Student: The target is a bacterial DUF6036 domain-containing protein: MNRDFSELLRAFNDHKVDYLVVGAHALAAHGHVRATKDLDVWIRPEIENARRTLQALESYGAPLHDLTEKDLAVPGTVFQIGIPPLRIVILTRIDGVEFAVAWQDRLHTNFGNESAWVISLKHLIANKKASGRPQDLVDVQTIEDGLS

The starting antibody Fv is: VH: EVQLQESGPSLVKPSQTLSLTCSVTGDSITDQPWSWIRKFPGNKLEYMGYIGYDGSTKYHPSLKSRISITRDTSKNQHYLQLSSVTTEDTATYYCANTPNGYWGEGTLVTVSA VL: DIVLTQSPATLSVTPGDSVSLSCRASQSVYIFLHWYQQKSHESPRLLIKYAKMLESGIPSRFSGSGSGTDFTLSINSVETEDFGMYFCQQSEDTLNTFGGGTKLEIK

Computed backbone of the complex, before any changes:
Amino acid sequence: MNRDFSELLRAFNDHKVDYLVVGAHALAAHGHVRATKDLDVWIRPEIENARRTLQALESYGAPLHDLTEKDLAVPGTVFQIGIPPLRIVILTRIDGVEFAVAWQDRLHTNFGNESAWVISLKHLIANKKASGRPQDLVDVQTIEDGLS
Amino acid sequence: EVQLQESGPSLVKPSQTLSLTCSVTGDSITDQPWSWIRKFPGNKLEYMGYIGYDGSTKYHPSLKSRISITRDTSKNQHYLQLSSVTTEDTATYYCANTPNGYWGEGTLVTVSA
Amino acid sequence: DIVLTQSPATLSVTPGDSVSLSCRASQSVYIFLHWYQQKSHESPRLLIKYAKMLESGIPSRFSGSGSGTDFTLSINSVETEDFGMYFCQQSEDTLNTFGGGTKLEIK
């Protein structure tokens, strides 16, 4: 796990942000490792969680520019920190599943020296099928074939 | 390394309440859901219910009136209580986190007059 | 409630035989079907999760197949240590259910 990614996750944990790791790092947490350049983090789109997220991002040292609590409180916002290959993407929505539903089935796992909340495999599959990009469909096939 | 250990009485009389403790080491019980599962004589497994990391519970409908799963986060323990037991509740009781394949050693509880 | 039916109830084999154990679900569980081994006086041991994914430390002679309602656990060249009970478990519903088990015993 990249040190910048685990420091971001520590900041979110310390500020009690409701979040789920999604994307390729979530896939890796479920035993299906592939190369990726991004850490994708989905947050609960709610005003109190938005406040905690901004505080965590400030503690991490992220440049916030125009980002507001209101932006993070509504579904559909995408906020990026850094550049490839060490980019962090903060999301308030993903396709195919609502945050409150995914939150009920969240998993606790280790990402390097830090613990994190991760989307369940069931909801990760739902997200990838709904998004439907070529890599997402390959990821679903990898899961269905039981490949490590 | 996560380890689970069941403890409690091995003999309980009919109509009493069965009380078991699951002690967890190597992880905080607030970071995982924890389940109770029992194996009857004859090797049938029954999923009894679970407690989530937020303290919410869900129970098998056939046990709903008699079962309680609780926890003490300061002791890193969760507990099973099953009231009004009969000889049909004789089983080996396991605490578990099934998604990760973590199971305790199990404890045989015999319900007998 | 999702009922899992395992067959056969008992399978008698000689070490070196290859065998298949069946688990059928009353409704689709997609890939959320898992296989356990339980030997006498031991806790269940997870062998395969999500129908086909072999757990770390489990010998490669074990494999899983199927999706939806019909699932199979295969053991290529049974070893003496493999005798015991085998259970399937579904996690499509948060109140999981188990199959009735297949006993693998020496002929």

Tutor: All the structures and outcomes we discuss are computed predictions, not measurements.

Student: Numbering each chain sequentially, what do VH Asp31Asn and VH Asn100Tyr do in the first trial?

Tutor: The pair is predicted to bind more tightly, so this becomes the parent for the next trial. In CDR-H1, Asp31 rests against target His108; Asn31 keeps that contact and adds target Trp117, although VH Gln32 loses its hydrogen bond to the His108 backbone. A neutral amide may suit this aromatic patch better than a charge. Position 100, in CDR-H3, has no stable target contact before or after, but neither swap is tested alone.

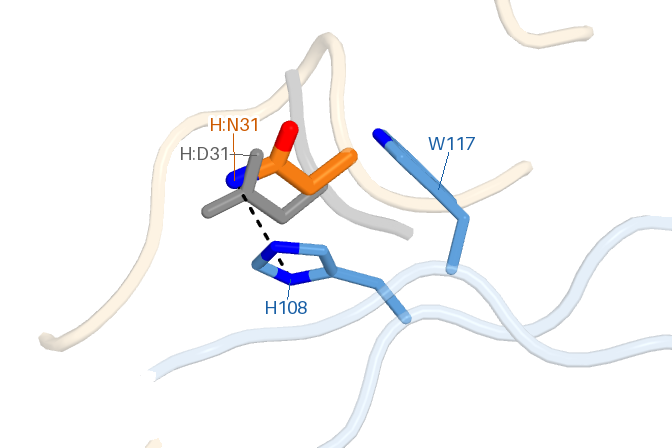
VH Asp31Asn beside target His108 and Trp117, with the old side chain gray, the new one orange and target residues blue. The close-ups each come from a single predicted structure, whose polar contacts are dashed; only those that persist from model to model count as bonds in the text.

Student: What about VL Tyr30Gln with VL Ile31Pro?

Tutor: That is computed to be strongly unfavorable. In the parent's CDR-L1, Tyr30 lies against target Ile125 and Glu144 and hydrogen-bonds to Glu144, which Ile31 also touches. The variant cannot be placed reliably. Losing the ring may remove useful packing, while proline may distort the loop.

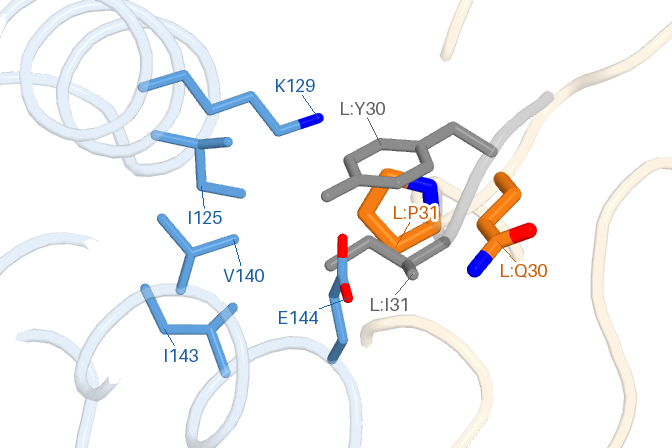
VL Tyr30Gln and Ile31Pro, overlaid on the parent's pose, near target Ile125 and Glu144.

Student: And VL Ile31Pro with VL Glu92Leu?

Tutor: Predicted binding is much weaker, with no dependable pose. The parent's Glu92, in CDR-L3, holds target Lys122 through a salt bridge and a backbone hydrogen bond. Leucine cannot pair with that charge, though replacing VL Ile31 beside target Glu144 could also be responsible.

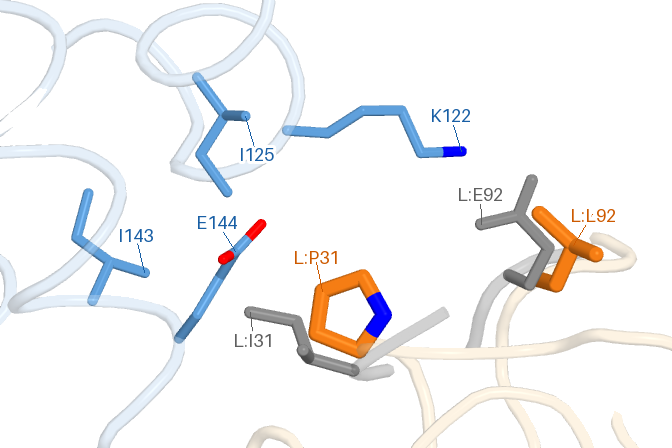
VL Glu92Leu and Ile31Pro, overlaid on the parent's pose, near target Lys122 and Glu144.

Student: How do VH Gln32Gly and VL Tyr30Asp fare?

Tutor: They are computed to be very unfavorable, and the binder's placement becomes uncertain. VH Gln32 only grazes target His108 in the parent, but glycine could loosen its loop. Aspartate gives up the tyrosine ring and would put a negative charge near target Glu144, plausibly repelling it.

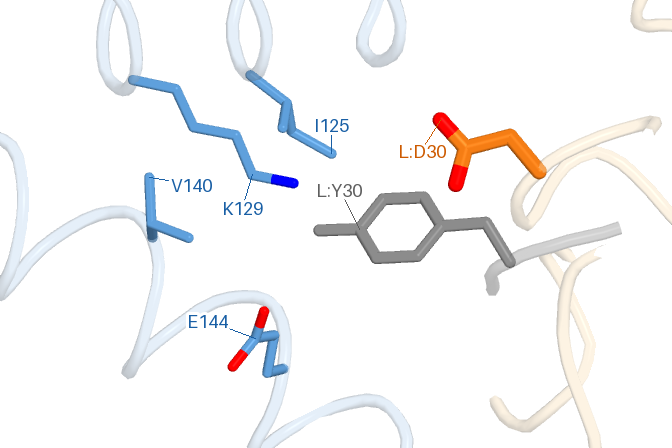
VL Tyr30Asp with target Ile125, Lys129, Val140 and Glu144.

Student: What happens with VH Asn31Arg and VL Tyr30Pro?

Tutor: This variant is predicted to bind far more weakly, and it docks differently. VH position 31 leaves target His108 and Trp117; the arginine instead hydrogen-bonds to the backbone of target Ala62 and leans on Pro63. VL Pro30 merely brushes target Arg133, with the tyrosine's contacts gone. The new contacts appear to be a poor substitute.

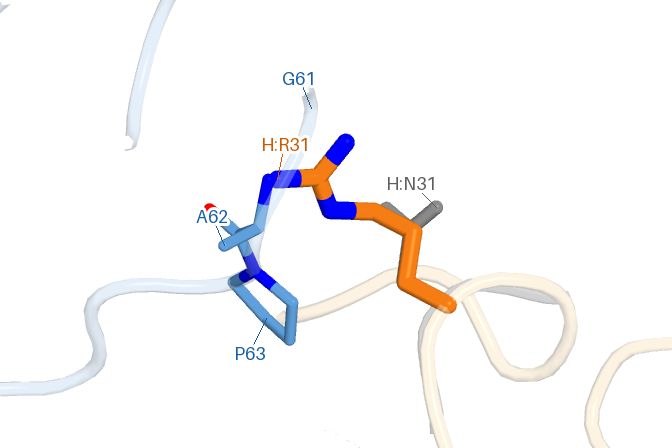
VH Asn31Arg near target Gly61, Ala62 and Pro63, with the parent overlaid on the new pose.

Student: Suppose the swaps are VL Tyr50Gln and VL Glu92Asp?

Tutor: Much weaker binding is predicted, and no trustworthy pose emerges. Tyr50, in CDR-L2, covers target Leu121 in the parent, a hydrophobic contact that glutamine may serve poorly. Aspartate keeps the charge at VL position 92 but is one carbon shorter, so it might fall short of target Lys122.

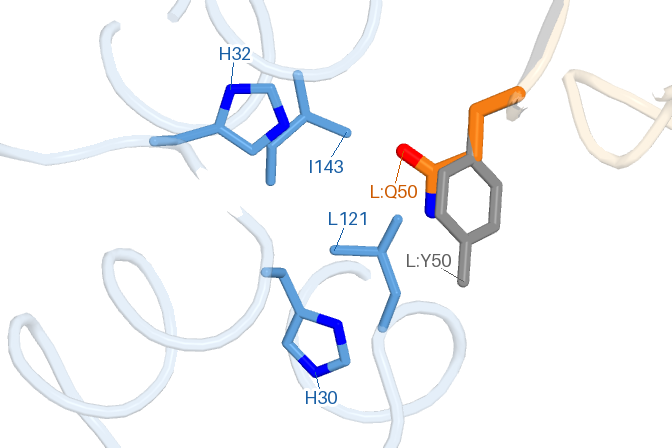
VL Tyr50Gln, overlaid on the parent's pose, near target His30, His32, Leu121 and Ile143.

Student: What about VH Tyr53Met with VL Tyr50Phe?

Tutor: The combination is computed to be highly unfavorable, leaving the docking unresolved. In the parent's CDR-H2, Tyr53 packs against target Arg106 and Trp117 and hydrogen-bonds to the Arg106 backbone. Flexible methionine has neither its ring nor its hydroxyl. Phenylalanine could still cover target Leu121, but that swap may share the blame.

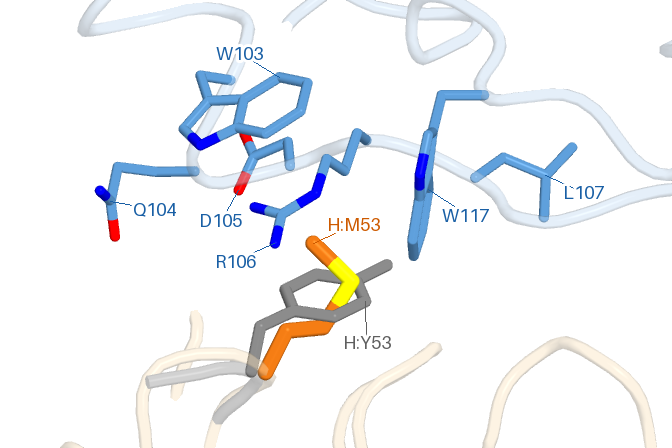
VH Tyr53Met, overlaid on the parent's pose, near target Gln104, Arg106 and Trp117.

Student: And two serines, VH Gln32Ser and VL Tyr30Ser?

Tutor: The design is predicted to bind much more weakly and has no reliable placement. VH Gln32 has little contact to lose, so a likely cause is that serine is too small to span target Ile125 and Glu144 as VL Tyr30 does.

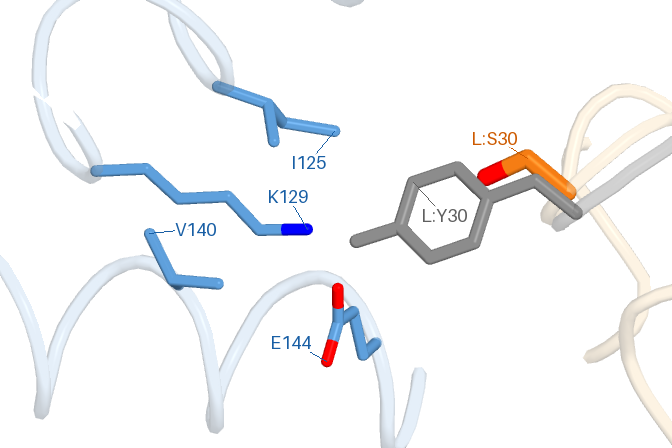
VL Tyr30Ser with target Ile125, Lys129, Val140 and Glu144.

Student: What do VL Thr94Lys and VL Asn96Tyr do?

Tutor: Together they are computed to be favorable, and both carry forward into the new parent. Neither CDR-L3 position has a persistent target contact beforehand. Lys94 now forms a salt bridge with target Asp105, while Tyr96 still makes no lasting contact, and VH Asn31 slips off target Trp117. Lysine's reach and positive charge plausibly explain the gain, though an indirect effect of the tyrosine is possible.

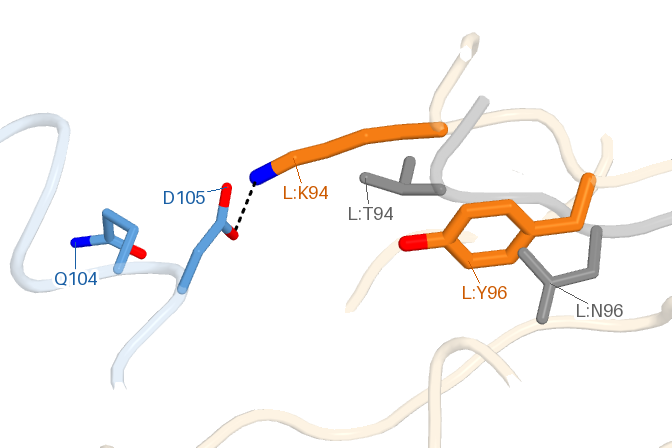
VL Thr94Lys and Asn96Tyr with target Gln104 and Asp105.

Student: How about VH Asn31Gln with VL Ile31Trp?

Tutor: Against the new parent, predicted binding is far weaker, and the pose is uncertain. Both swaps enlarge a side chain already touching the target, VH Asn31 at His108 and VL Ile31 at Glu144, so crowding is a reasonable guess.

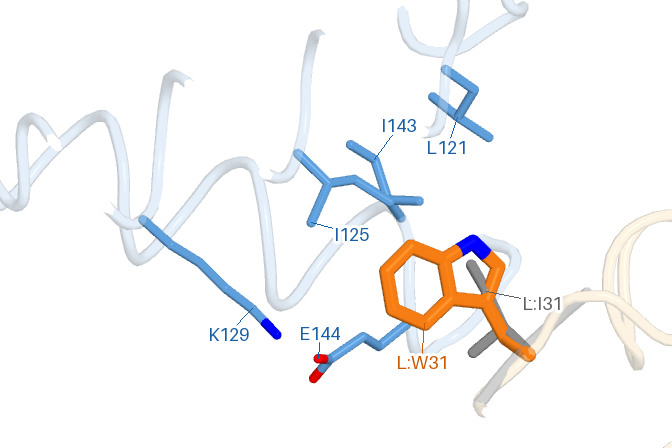
VL Ile31Trp, overlaid on the parent's pose, near target Ile125, Ile143 and Glu144.

Student: What comes of VH Thr30Ser and VL Tyr30Trp?

Tutor: They are computed to be strongly unfavorable. In CDR-H1, serine skims target Trp117 just as threonine does. VL Trp30 keeps the packing on target Ile125 and Glu144 and the hydrogen bond to Glu144, and it also reaches target Lys129. These contacts do not explain the loss.

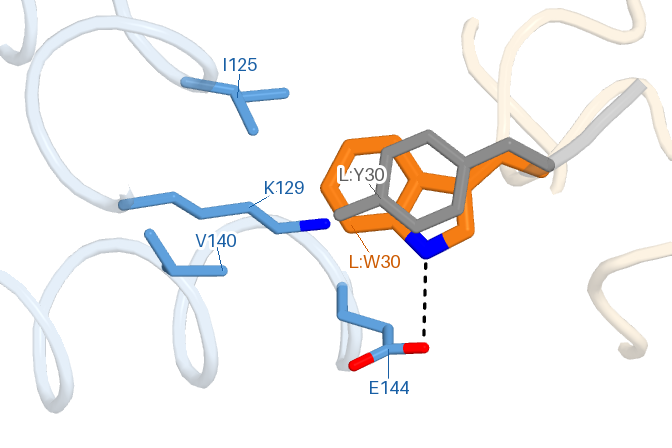
VL Tyr30Trp with target Ile125, Lys129, Val140 and Glu144.

Student: And VH Tyr53Gln with VL Tyr30Phe?

Tutor: This pair is predicted to bind more weakly, though the drop is less severe. VH Gln53 retains the packing and backbone hydrogen bond at target Arg106 but loses Trp117. VL Phe30 still lies against target Ile125 and Glu144 but, lacking a hydroxyl, loses the hydrogen bond. VL Met53 also parts from target Gly31. Each replacement seems to do only part of a tyrosine's job.

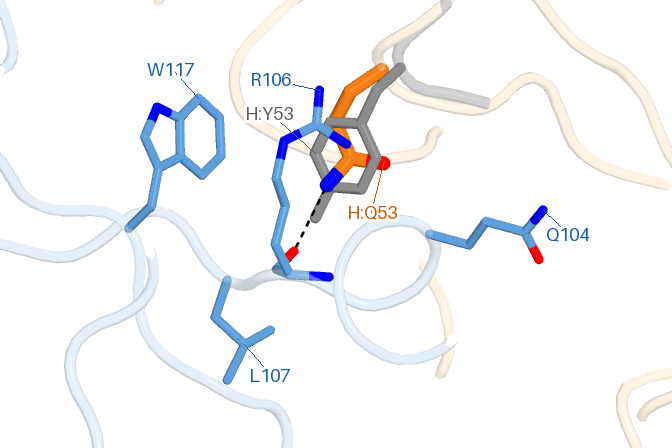
VH Tyr53Gln with target Gln104, Arg106, Leu107 and Trp117.

Student: What about VL Tyr50Phe and VL Lys52Phe?

Tutor: These CDR-L2 swaps are computed to be very unfavorable. Phe50 stays on target Leu121. Lys52 hydrogen-bonds to the backbone of target Glu144 and touches Asp145, whereas Phe52 lies against target Ile143 and Gly146. Elsewhere, VL Ile31 loses target Glu144, VL Met53 trades target Gly31 for Leu121, VH Tyr53 gains target Gln104, and VL Tyr30 gains a hydrogen bond to target Lys129. The additions may not compensate for removing a positive hydrogen-bond donor from an acidic helix end.

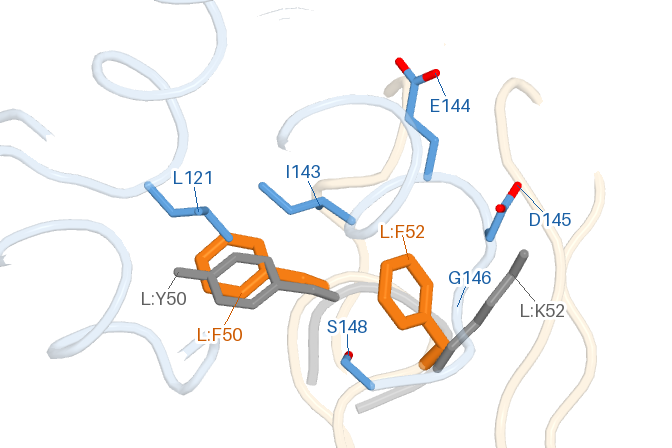
VL Lys52Phe and Tyr50Phe with target Leu121, Ile143, Glu144, Asp145 and Gly146.

Student: How do VL Met53Leu and VL Lys94Glu turn out?

Tutor: The prediction is much weaker binding. In CDR-L2, Met53 touches target Gly31 and His32, while leucine keeps only His32. VL Glu94 loses the salt bridge to target Asp105 and finds no steady partner. That fits a preference for positive charge there, although the leucine may contribute too.

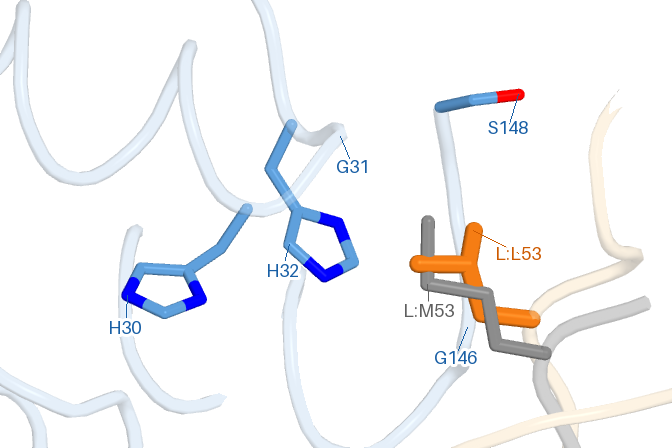
VL Met53Leu with target His30, Gly31 and His32.

Student: And VH Tyr53Asp with VL Glu92Trp?

Tutor: That is computed to be highly unfavorable, with no credible docking, so the parent stays. Aspartate lacks the broad face that tyrosine offers target Arg106 and Trp117, and tryptophan cannot form the salt bridge with target Lys122. Either loss could matter.

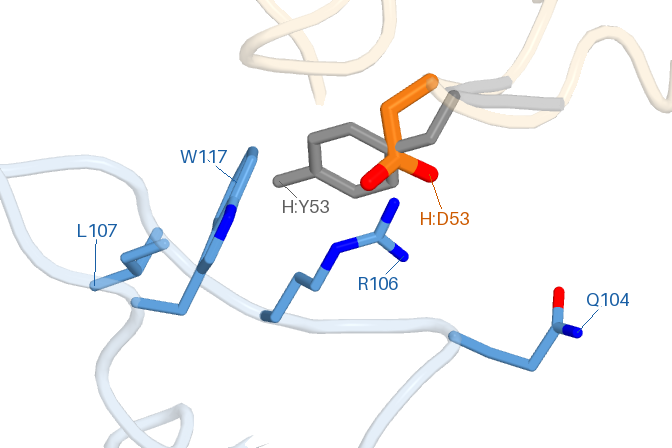
VH Tyr53Asp, overlaid on the parent's pose, near target Arg106 and Trp117.

Student: Which design is best overall?

Tutor: The one carrying VH Asp31Asn and Asn100Tyr with VL Thr94Lys and Asn96Tyr. Its interface is confidently modelled, and it is predicted to bind far more tightly than the start: VH: EVQLQESGPSLVKPSQTLSLTCSVTGDSITNQPWSWIRKFPGNKLEYMGYIGYDGSTKYHPSLKSRISITRDTSKNQHYLQLSSVTTEDTATYYCANTPYGYWGEGTLVTVSA VL: DIVLTQSPATLSVTPGDSVSLSCRASQSVYIFLHWYQQKSHESPRLLIKYAKMLESGIPSRFSGSGSGTDFTLSINSVETEDFGMYFCQQSEDKLYTFGGGTKLEIK

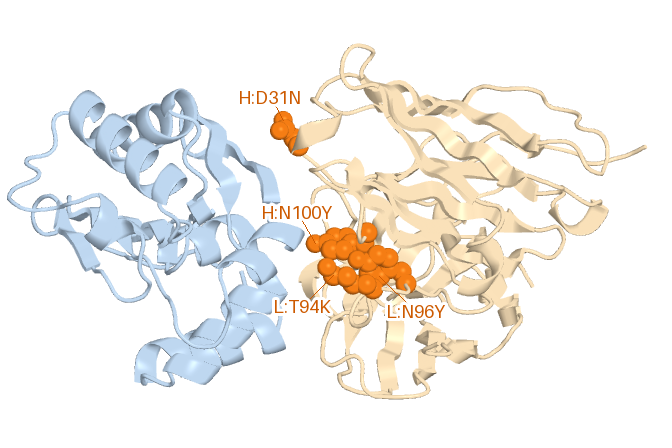
The final complex, with the target pale blue, the binder pale orange and side chains that differ from the start as orange spheres.

Student: So what does this target want from a binder?

Tutor: The predictions favor tyrosines that both pack and hydrogen-bond: VH Tyr53 at target Arg106 and Trp117, and VL Tyr30 at target Ile125 and Glu144. They also favor long, complementary charged side chains, with VL Glu92 facing target Lys122, VL Lys94 facing target Asp105, and VL Lys52 beside target Glu144 and Asp145. VL Ile31, Phe32, Tyr50 and Met53 supply largely hydrophobic packing against target Glu144, Lys122, Leu121 and His32 respectively, while the small, neutral VH Asn31 sits at target His108.

Because the swaps come in pairs, these individual preferences are inferences. Still, the predictions argue against replacing VH Tyr53 or VL Tyr30, putting proline or tryptophan at VL positions 30 and 31, and shortening, neutralizing or reversing the charged partners.